A proline in a loop of the target, a DUF1440 domain-containing protein from Arcticibacter, lay against a cluster of leucines on an 89-residue minibinder. All structures and binding outcomes described here were predicted, not measured.

Target sequence: MNVFKTILSGIVATSAMTLYSYAVSRKKGENFREPELLAELADDFLPASTQHLAIPVGWIAHYKVGIGLALALEAYWKKKGRKRSIGNDILAGTVAGLGGIMVWELTFRLHPREPVIPYKRFYGQLLLAHIIFAVTQAKMQKTLEA

Starting binder sequence: MSKFARYLAFLLKNKERLHKLIVEVLDIAHNSPNPFEKLEEIAKNLSKDDVIYLVYYLRKVPKYHPYTPEQHEKVKKALEFFEKKLREM

The predicted pose of the binder on its target:
């Protein structure tokens, strides 16, 4: 596995899923913007003198998670020796999306001041966002390795 | 035990109630034809800590929520209501 190419494909895939999430958020008038939600959650634990850092922290955390997911996906495919296909990428995205829903649900449940959003609609959007991530990551990885 | 730890414990102990409270306040602010009458009725049963929570939440809305300018103005008026209430307590 080329770690640099995997990090780069992870950045591109995270950007693609983020563009999707921002588009849905604007269309629906709801806050489904993952980096902004992470920033809001982080803000509640920052001293007043450092609250200006909440938004950078949210964006950094968002991309770190995306890069981590790309690394995990590439490690899995390398270990299995399985040929990549669009169907397998959609399945991986679906599994990652269900995992993402579970992580976000737990995060909101444990956080003392969870944001008021339509949670079921957010989780539905998350599922498709992770499918977009996985398909984009696979296509970019293949391009970079060619 | 710090004041921050005691406040965090308050938020966690009352989390479900406080979440329902802010959902109701936002609904009234955005959707009620008579928001201040309903906010006043809600406020008469609130503790000082409840009002502190509402002010804290509402102050963060402009930073993180993609509301329209009209929606932000409605939230600002609700914030001013509870800020006045807090000063009176």
């Amino acid at each position: 596995m080329n770690v640099f190419k995997t990090i780069l494909s992870g950045i591109v895939a995270t950007s693609a899923m983020t563009l999707y999430s921002y588009a849905v958020s604007r269309k629906k008038g709801e806050n489904f913007r993952e980096p902004e939600l992470l920033a809001e959650l982080a803000d509640d634990f920052l001293p007043a003198s450092t609250q200006h850092l909440a938004i950078p922290v949210g964006w950094i955390a968002h991309y770190k998670v995306g890069i981590g997911l790309a690394l995990a996906l590439e490690a899995y495919w390398k270990k299995k020796g399985r040929k990549r296909s669009i169907g397998n990428d959609i399945l991986a995205g679906t599994v990652a999306g269900l995992g993402g829903i579970m992580v976000w649900e737990l995060t909101f449940r444990l956080h003392p001041r969870e944001p008021v959003i339509p949670y079921k609609r957010f989780y539905g959007q998350l599922l498709l966002a992770h499918i977009i991530f996985a398909v984009t990551q696979a296509k970019m990885q293949k391009t970079l390795e060619a | 035990m710090s004041k921050f730890a005691r406040y965090l414990a308050f938020l966690l102990k009352n989390k479900e109630r406080l979440h329902k409270l802010i959902v109701e306040v936002l609904d009234i602010a955005h959707n009620s034809p008579n928001p201040f009458e309903k906010l006043e009725e809600i406020a008469k049963n609130l503790s000082k800590d409840d009002v502190i929570y509402l002010v804290y939440y509402l102050r963060k809305v402009p930073k993180y929520h993609p509301y329209t300018p009209e929606q932000h103005e409605k939230v600002k008026k609700a914030l001013e209501f509870f800020e006045k209430k807090l000063r009176e307590m």

That proline was Pro112, and the binder's first helix ran past it toward target Glu114 and Val116. The binder's third helix met target Arg113 and an acidic patch comprising Glu40, Asp43 and Asp44. Each variant was made by editing the template, meaning the best binder so far.

When Leu12Val + Tyr64Trp was modeled, the complex was greatly destabilized. Binder Leu12 had rested on target Pro112, while binder Tyr64 lay against target Ala39 and Glu40 and hydrogen-bonded to Asp43. No reliable pose emerged. Valine has less reach and tryptophan lacks the hydroxyl, so either edit could have been responsible.

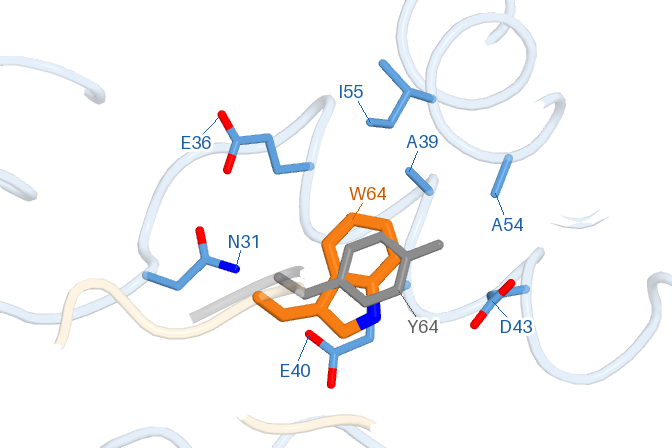
Tyr64Trp is shown with the old side chain gray, the new one orange, and target residues, including Ala39, Glu40 and Asp43, blue. These views use one predicted model apiece and draw its polar contacts as dashes; the text goes by what most predictions agree on, which may be fewer bonds.

The His19Phe variant was predicted to bind less favorably than the template. Phenylalanine kept histidine's contacts with target Glu114, Val116 and Tyr119, but binder Val23 and Leu26 lost touch with target Val116 as other contacts formed. A wholly nonpolar ring may have been a poorer neighbor for the glutamate.

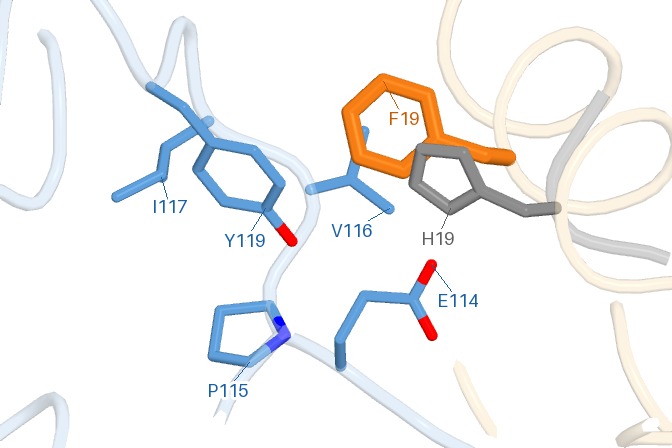
His19Phe is shown beside target Glu114, Val116 and Tyr119.

Lys15Arg, applied to the template, yielded a far looser predicted binder. The lysine had hydrogen-bonded to the backbone of target Phe108, Arg109 and His111 and formed a salt bridge with Glu114. Arginine preserved the charge, yet the binder could not be placed with confidence. Its broad guanidinium group probably fitted poorly where a compact ammonium group had met the carbonyls at a helix end.

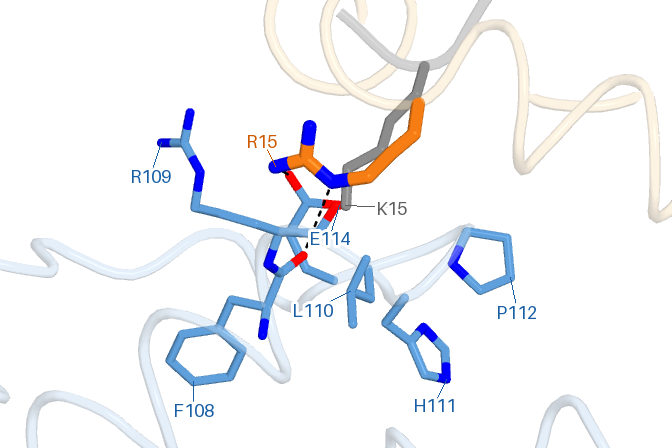
Lys15Arg is shown with target Phe108, Arg109, His111 and Glu114.

For Lys15Asp, the predicted outcome was a large loss of affinity, with no dependable pose. Aspartate cannot donate lysine's hydrogen bonds to the target backbone, and its negative charge would presumably have been unwelcome near target Glu114.

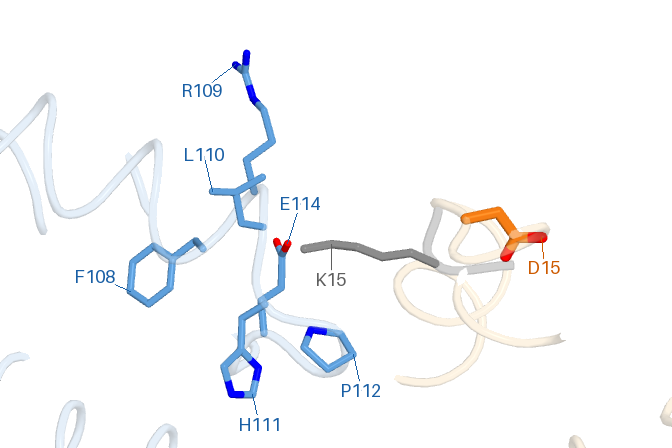
Lys15Asp is laid onto the template's pose beside target Phe108, His111 and Glu114.

Modeling Leu8Gly + Lys60Tyr strongly destabilized the complex and left its arrangement uncertain. Glycine removed a side chain that had touched target Pro112 and may also have weakened the helix. Tyrosine could not replace the lysine's salt bridge to target Asp43. The two costs could not be separated.

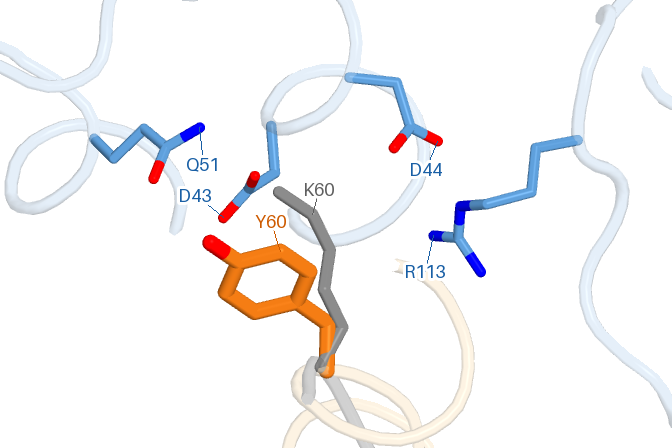
Lys60Tyr is laid onto the template's pose near target Asp43, Asp44 and Arg113.

The Lys15Glu + His65Thr variant was computed to bind far less favorably and found no convincing pose. Binder His65 had only grazed target Arg33, Glu40 and Val116. Charge reversal beside target Glu114 was the likelier cause, given the aspartate result, although the threonine may have contributed.

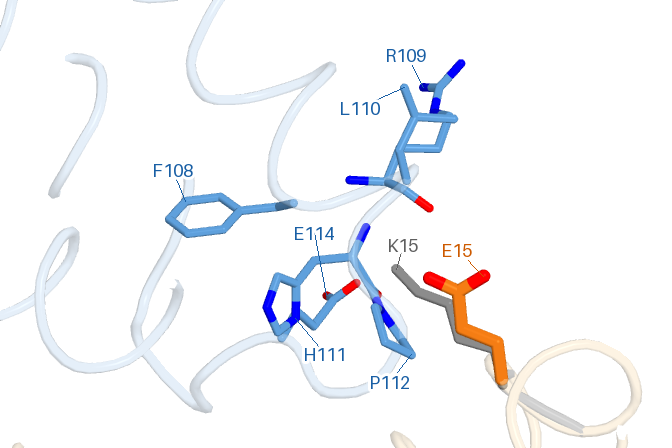
Lys15Glu is overlaid on the template's pose with target Phe108, His111 and Glu114.

Lys76Glu yielded a binder predicted to be about equivalent to the template, and it was not kept. Neither side chain at this position in the fourth helix made steady contact with the target, which probably explained why reversing the charge mattered so little.

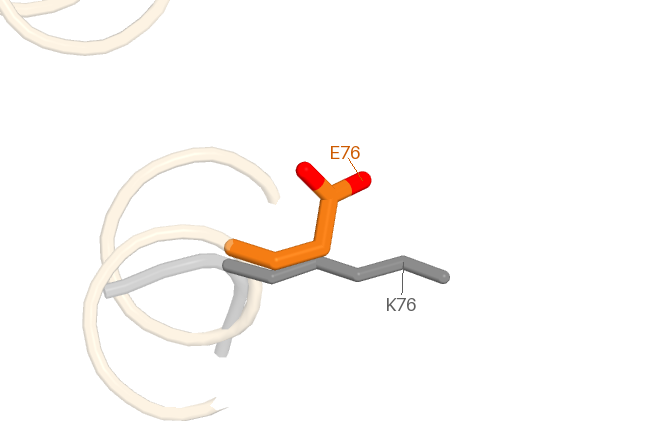
Lys76Glu is shown with no target residue close enough to draw.

For Lys15Thr + His19Lys, the prediction was a steep loss of affinity, without a trustworthy pose. Threonine was probably too short to reach the target backbone as lysine had, and the second edit removed the ring lying against target Val116 and Tyr119. Supplying a lysine one helical turn away did not rescue the design.

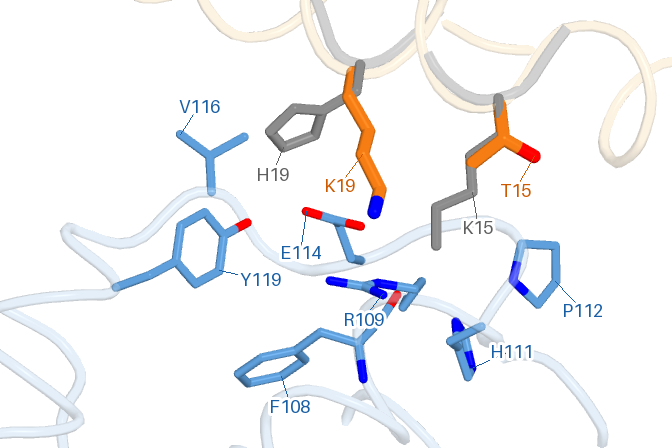
Lys15Thr + His19Lys is laid onto the template's pose near target His111, Glu114 and Tyr119.

When Tyr57Gln was modeled, the complex was stabilized, and this variant became the template. Tyrosine had touched target Arg113 and Val116 and hydrogen-bonded to the Val116 backbone. Glutamine stayed against Arg113 but bonded to the backbone of target Glu114 instead. Binder Ile22 replaced Val23 against target Val116, while binder Lys60 and Tyr64 gained contacts with target Asp44 and Ala54, respectively. The slimmer, flexible amide may have let both helices settle more comfortably.

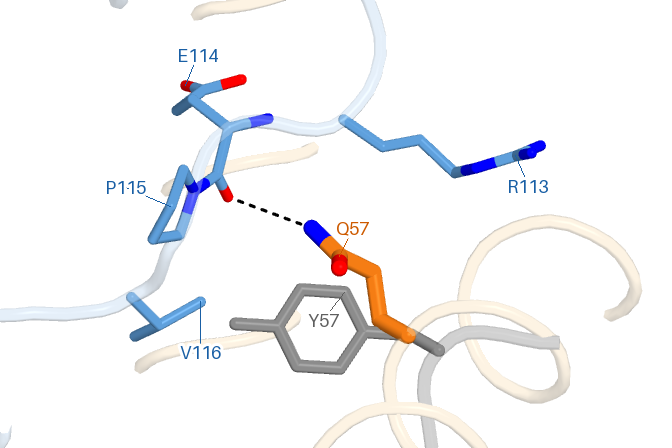
Tyr57Gln is shown with target Arg113, Glu114 and Val116.

The Leu12Tyr + Tyr56Phe variant was predicted to bind more favorably than the template, and both edits were carried forward. Where leucine had touched only target Pro112, tyrosine also lay against Leu110 and His111 and hydrogen-bonded to the Leu110 backbone. Binder position 56 rested on target Arg113 with or without its hydroxyl. The added contacts suggested that the longer, hydroxyl-tipped side chain at position 12 helped, although neither edit was tested alone.

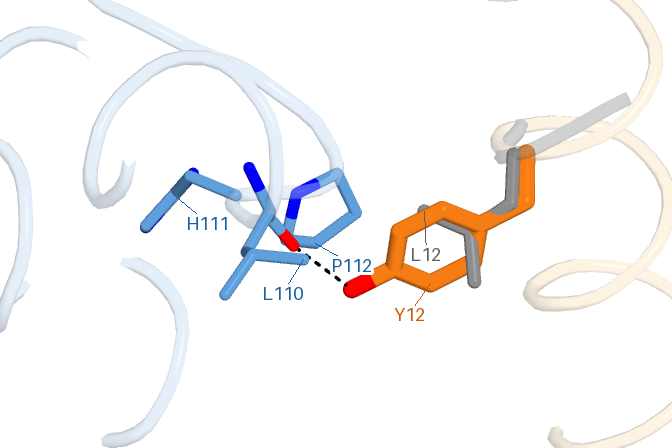
Leu12Tyr is shown against target Leu110, His111 and Pro112.

Leu11Ala + His19Arg, applied to this template, yielded a much looser predicted binder. Alanine still touched target Pro112, though it had less nonpolar surface to offer. Arginine kept the contact with target Tyr119 but lost histidine's packing and hydrogen bond with Glu114. A positive charge near an acid thus did not guarantee a salt bridge, though either edit may have caused the decline.

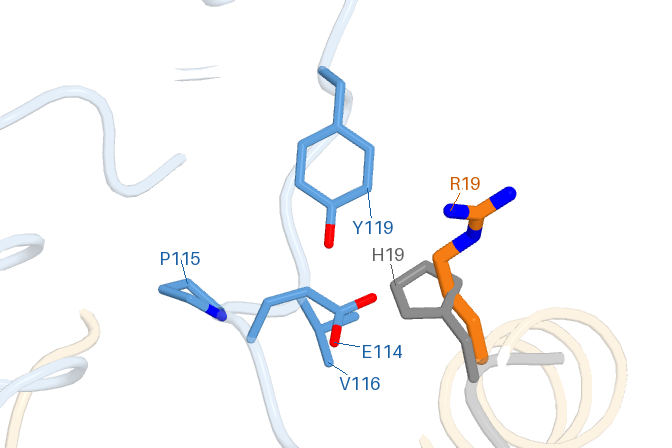
His19Arg is shown near target Glu114, Val116 and Tyr119.

The computed outcome for Lys15Gln + Tyr64Asn was a large loss of affinity, and no pose could be trusted. Glutamine can donate hydrogen bonds but lacks the charge to pair with target Glu114. Asparagine was probably too small to cover the tyrosine's footprint, which by then included target Ala54 and Ile55.

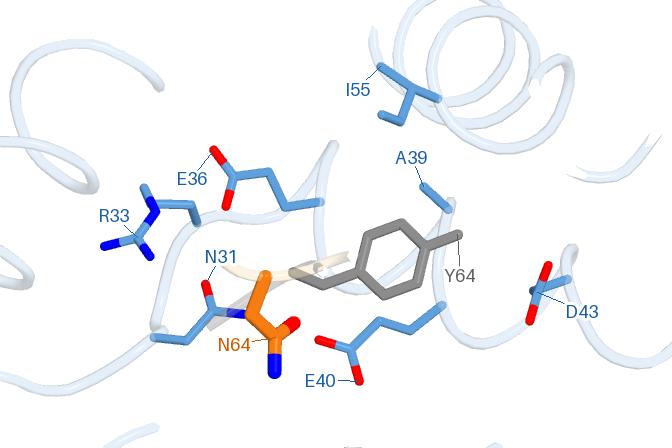
Tyr64Asn is shown with target Ala39, Glu40, Asp43 and Ile55.

When Leu8Met was modeled, the complex was essentially unaffected, and the leucine stayed. Methionine rested on target Pro112 as leucine had, suggesting that another nonpolar side chain of similar size could serve there.

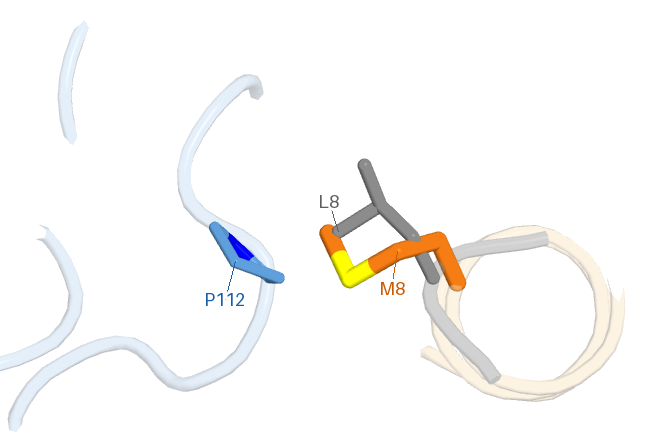
Leu8Met is shown beside target Pro112.

The Val61Arg + Lys63Arg variant was computed to bind more favorably and became the template. Binder Val61 had scarcely reached target Glu40, whereas arginine there hydrogen-bonded to the backbone of target Val116. Binder Arg63 preserved the salt bridge to target Asp43 and added a hydrogen bond to Gln51, although binder Lys60 no longer packed against Asp43. Arginine's reach plausibly helped at both positions, but the credit could not be divided.

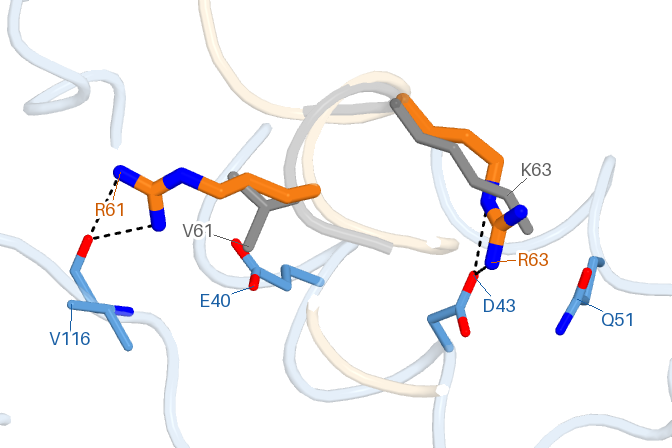
Val61Arg + Lys63Arg is shown with target Glu40, Asp43, Gln51 and Val116.

Val23Ile + Tyr64Glu yielded a far looser predicted binder with no well-defined pose. Binder Val23 had only brushed target Val116, so suspicion fell mainly on the glutamate, which replaced a broad aromatic contact with a negative charge near target Glu40 and Asp43.

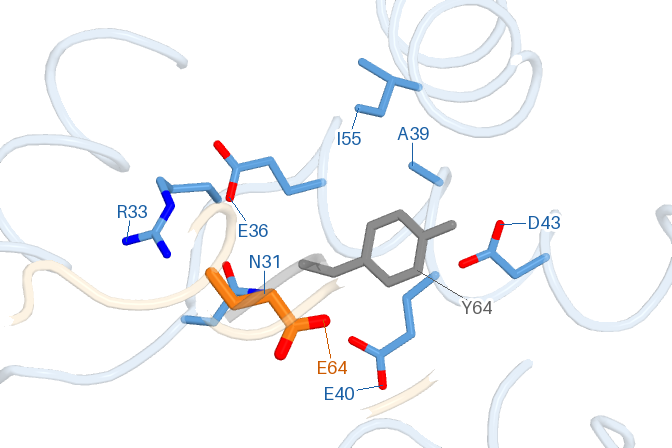
Tyr64Glu is shown among target Ala39, Glu40 and Asp43.

For Leu11Phe + Leu26Tyr, the predicted outcome was a severe loss of affinity. Phenylalanine lay on target Arg113 instead of Pro112, while tyrosine kept leucine's contact with target Val116. Binder Ile22 lost its contact with that valine, and binder Gln57 and His65 lost hydrogen bonds to target Glu114 and Glu40, respectively. Binder Lys60 also came close to the like-charged target Arg113. One or both larger rings may have shifted the whole interface.

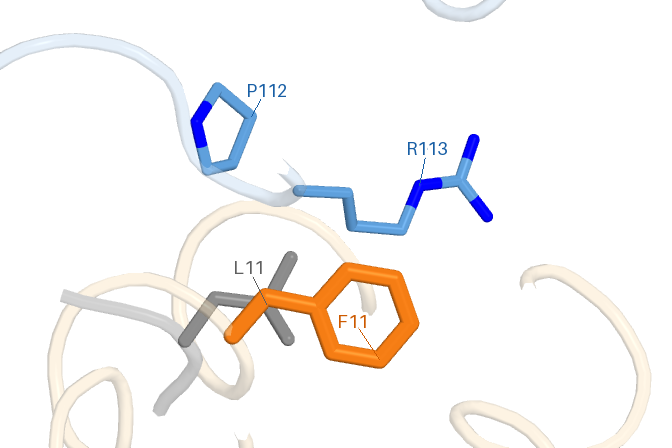
Leu11Phe is shown with target Pro112 and Arg113.

The best design overall carried Leu12Tyr + Tyr56Phe + Tyr57Gln + Val61Arg + Lys63Arg. It had a confidently modeled interface and was predicted to bind far better than the starting binder.

Final binder sequence: MSKFARYLAFLYKNKERLHKLIVEVLDIAHNSPNPFEKLEEIAKNLSKDDVIYLVFQLRKRPRYHPYTPEQHEKVKKALEFFEKKLREM

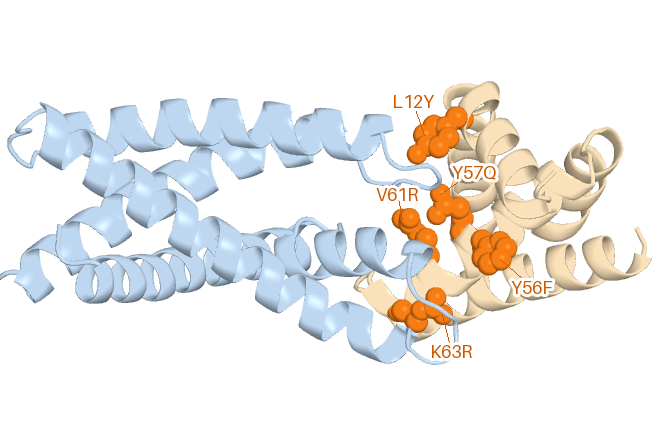
The final complex is shown with the target pale blue, the binder pale orange, and side chains that differ from the start as orange spheres.

Along the target's proline-bearing loop, the predictions favored a binder combining nonpolar packing with hydrogen bonds to the backbone. Binder Lys15 was the clearest requirement, since even arginine could not replace it. Around it, the favored binder had leucine or methionine at position 8, leucine at 11 and tyrosine at 12 against target Pro112, histidine at 19 beside target Glu114, and aliphatic side chains at 22 and 26 against target Val116. Glutamine at 57 and arginine at 61 reached the loop's backbone, while a ring at 56 lay on target Arg113.

At the acidic patch, the predictions favored positive side chains at binder positions 60 and 63 and tyrosine at 64, although that tyrosine was only replaced alongside other edits. They argued against substituting Lys15 or His19 and, on the weaker evidence of paired edits, against glycine at 8, a change of size at 11, aromatic rings at 26 or 60, and an acid at 64.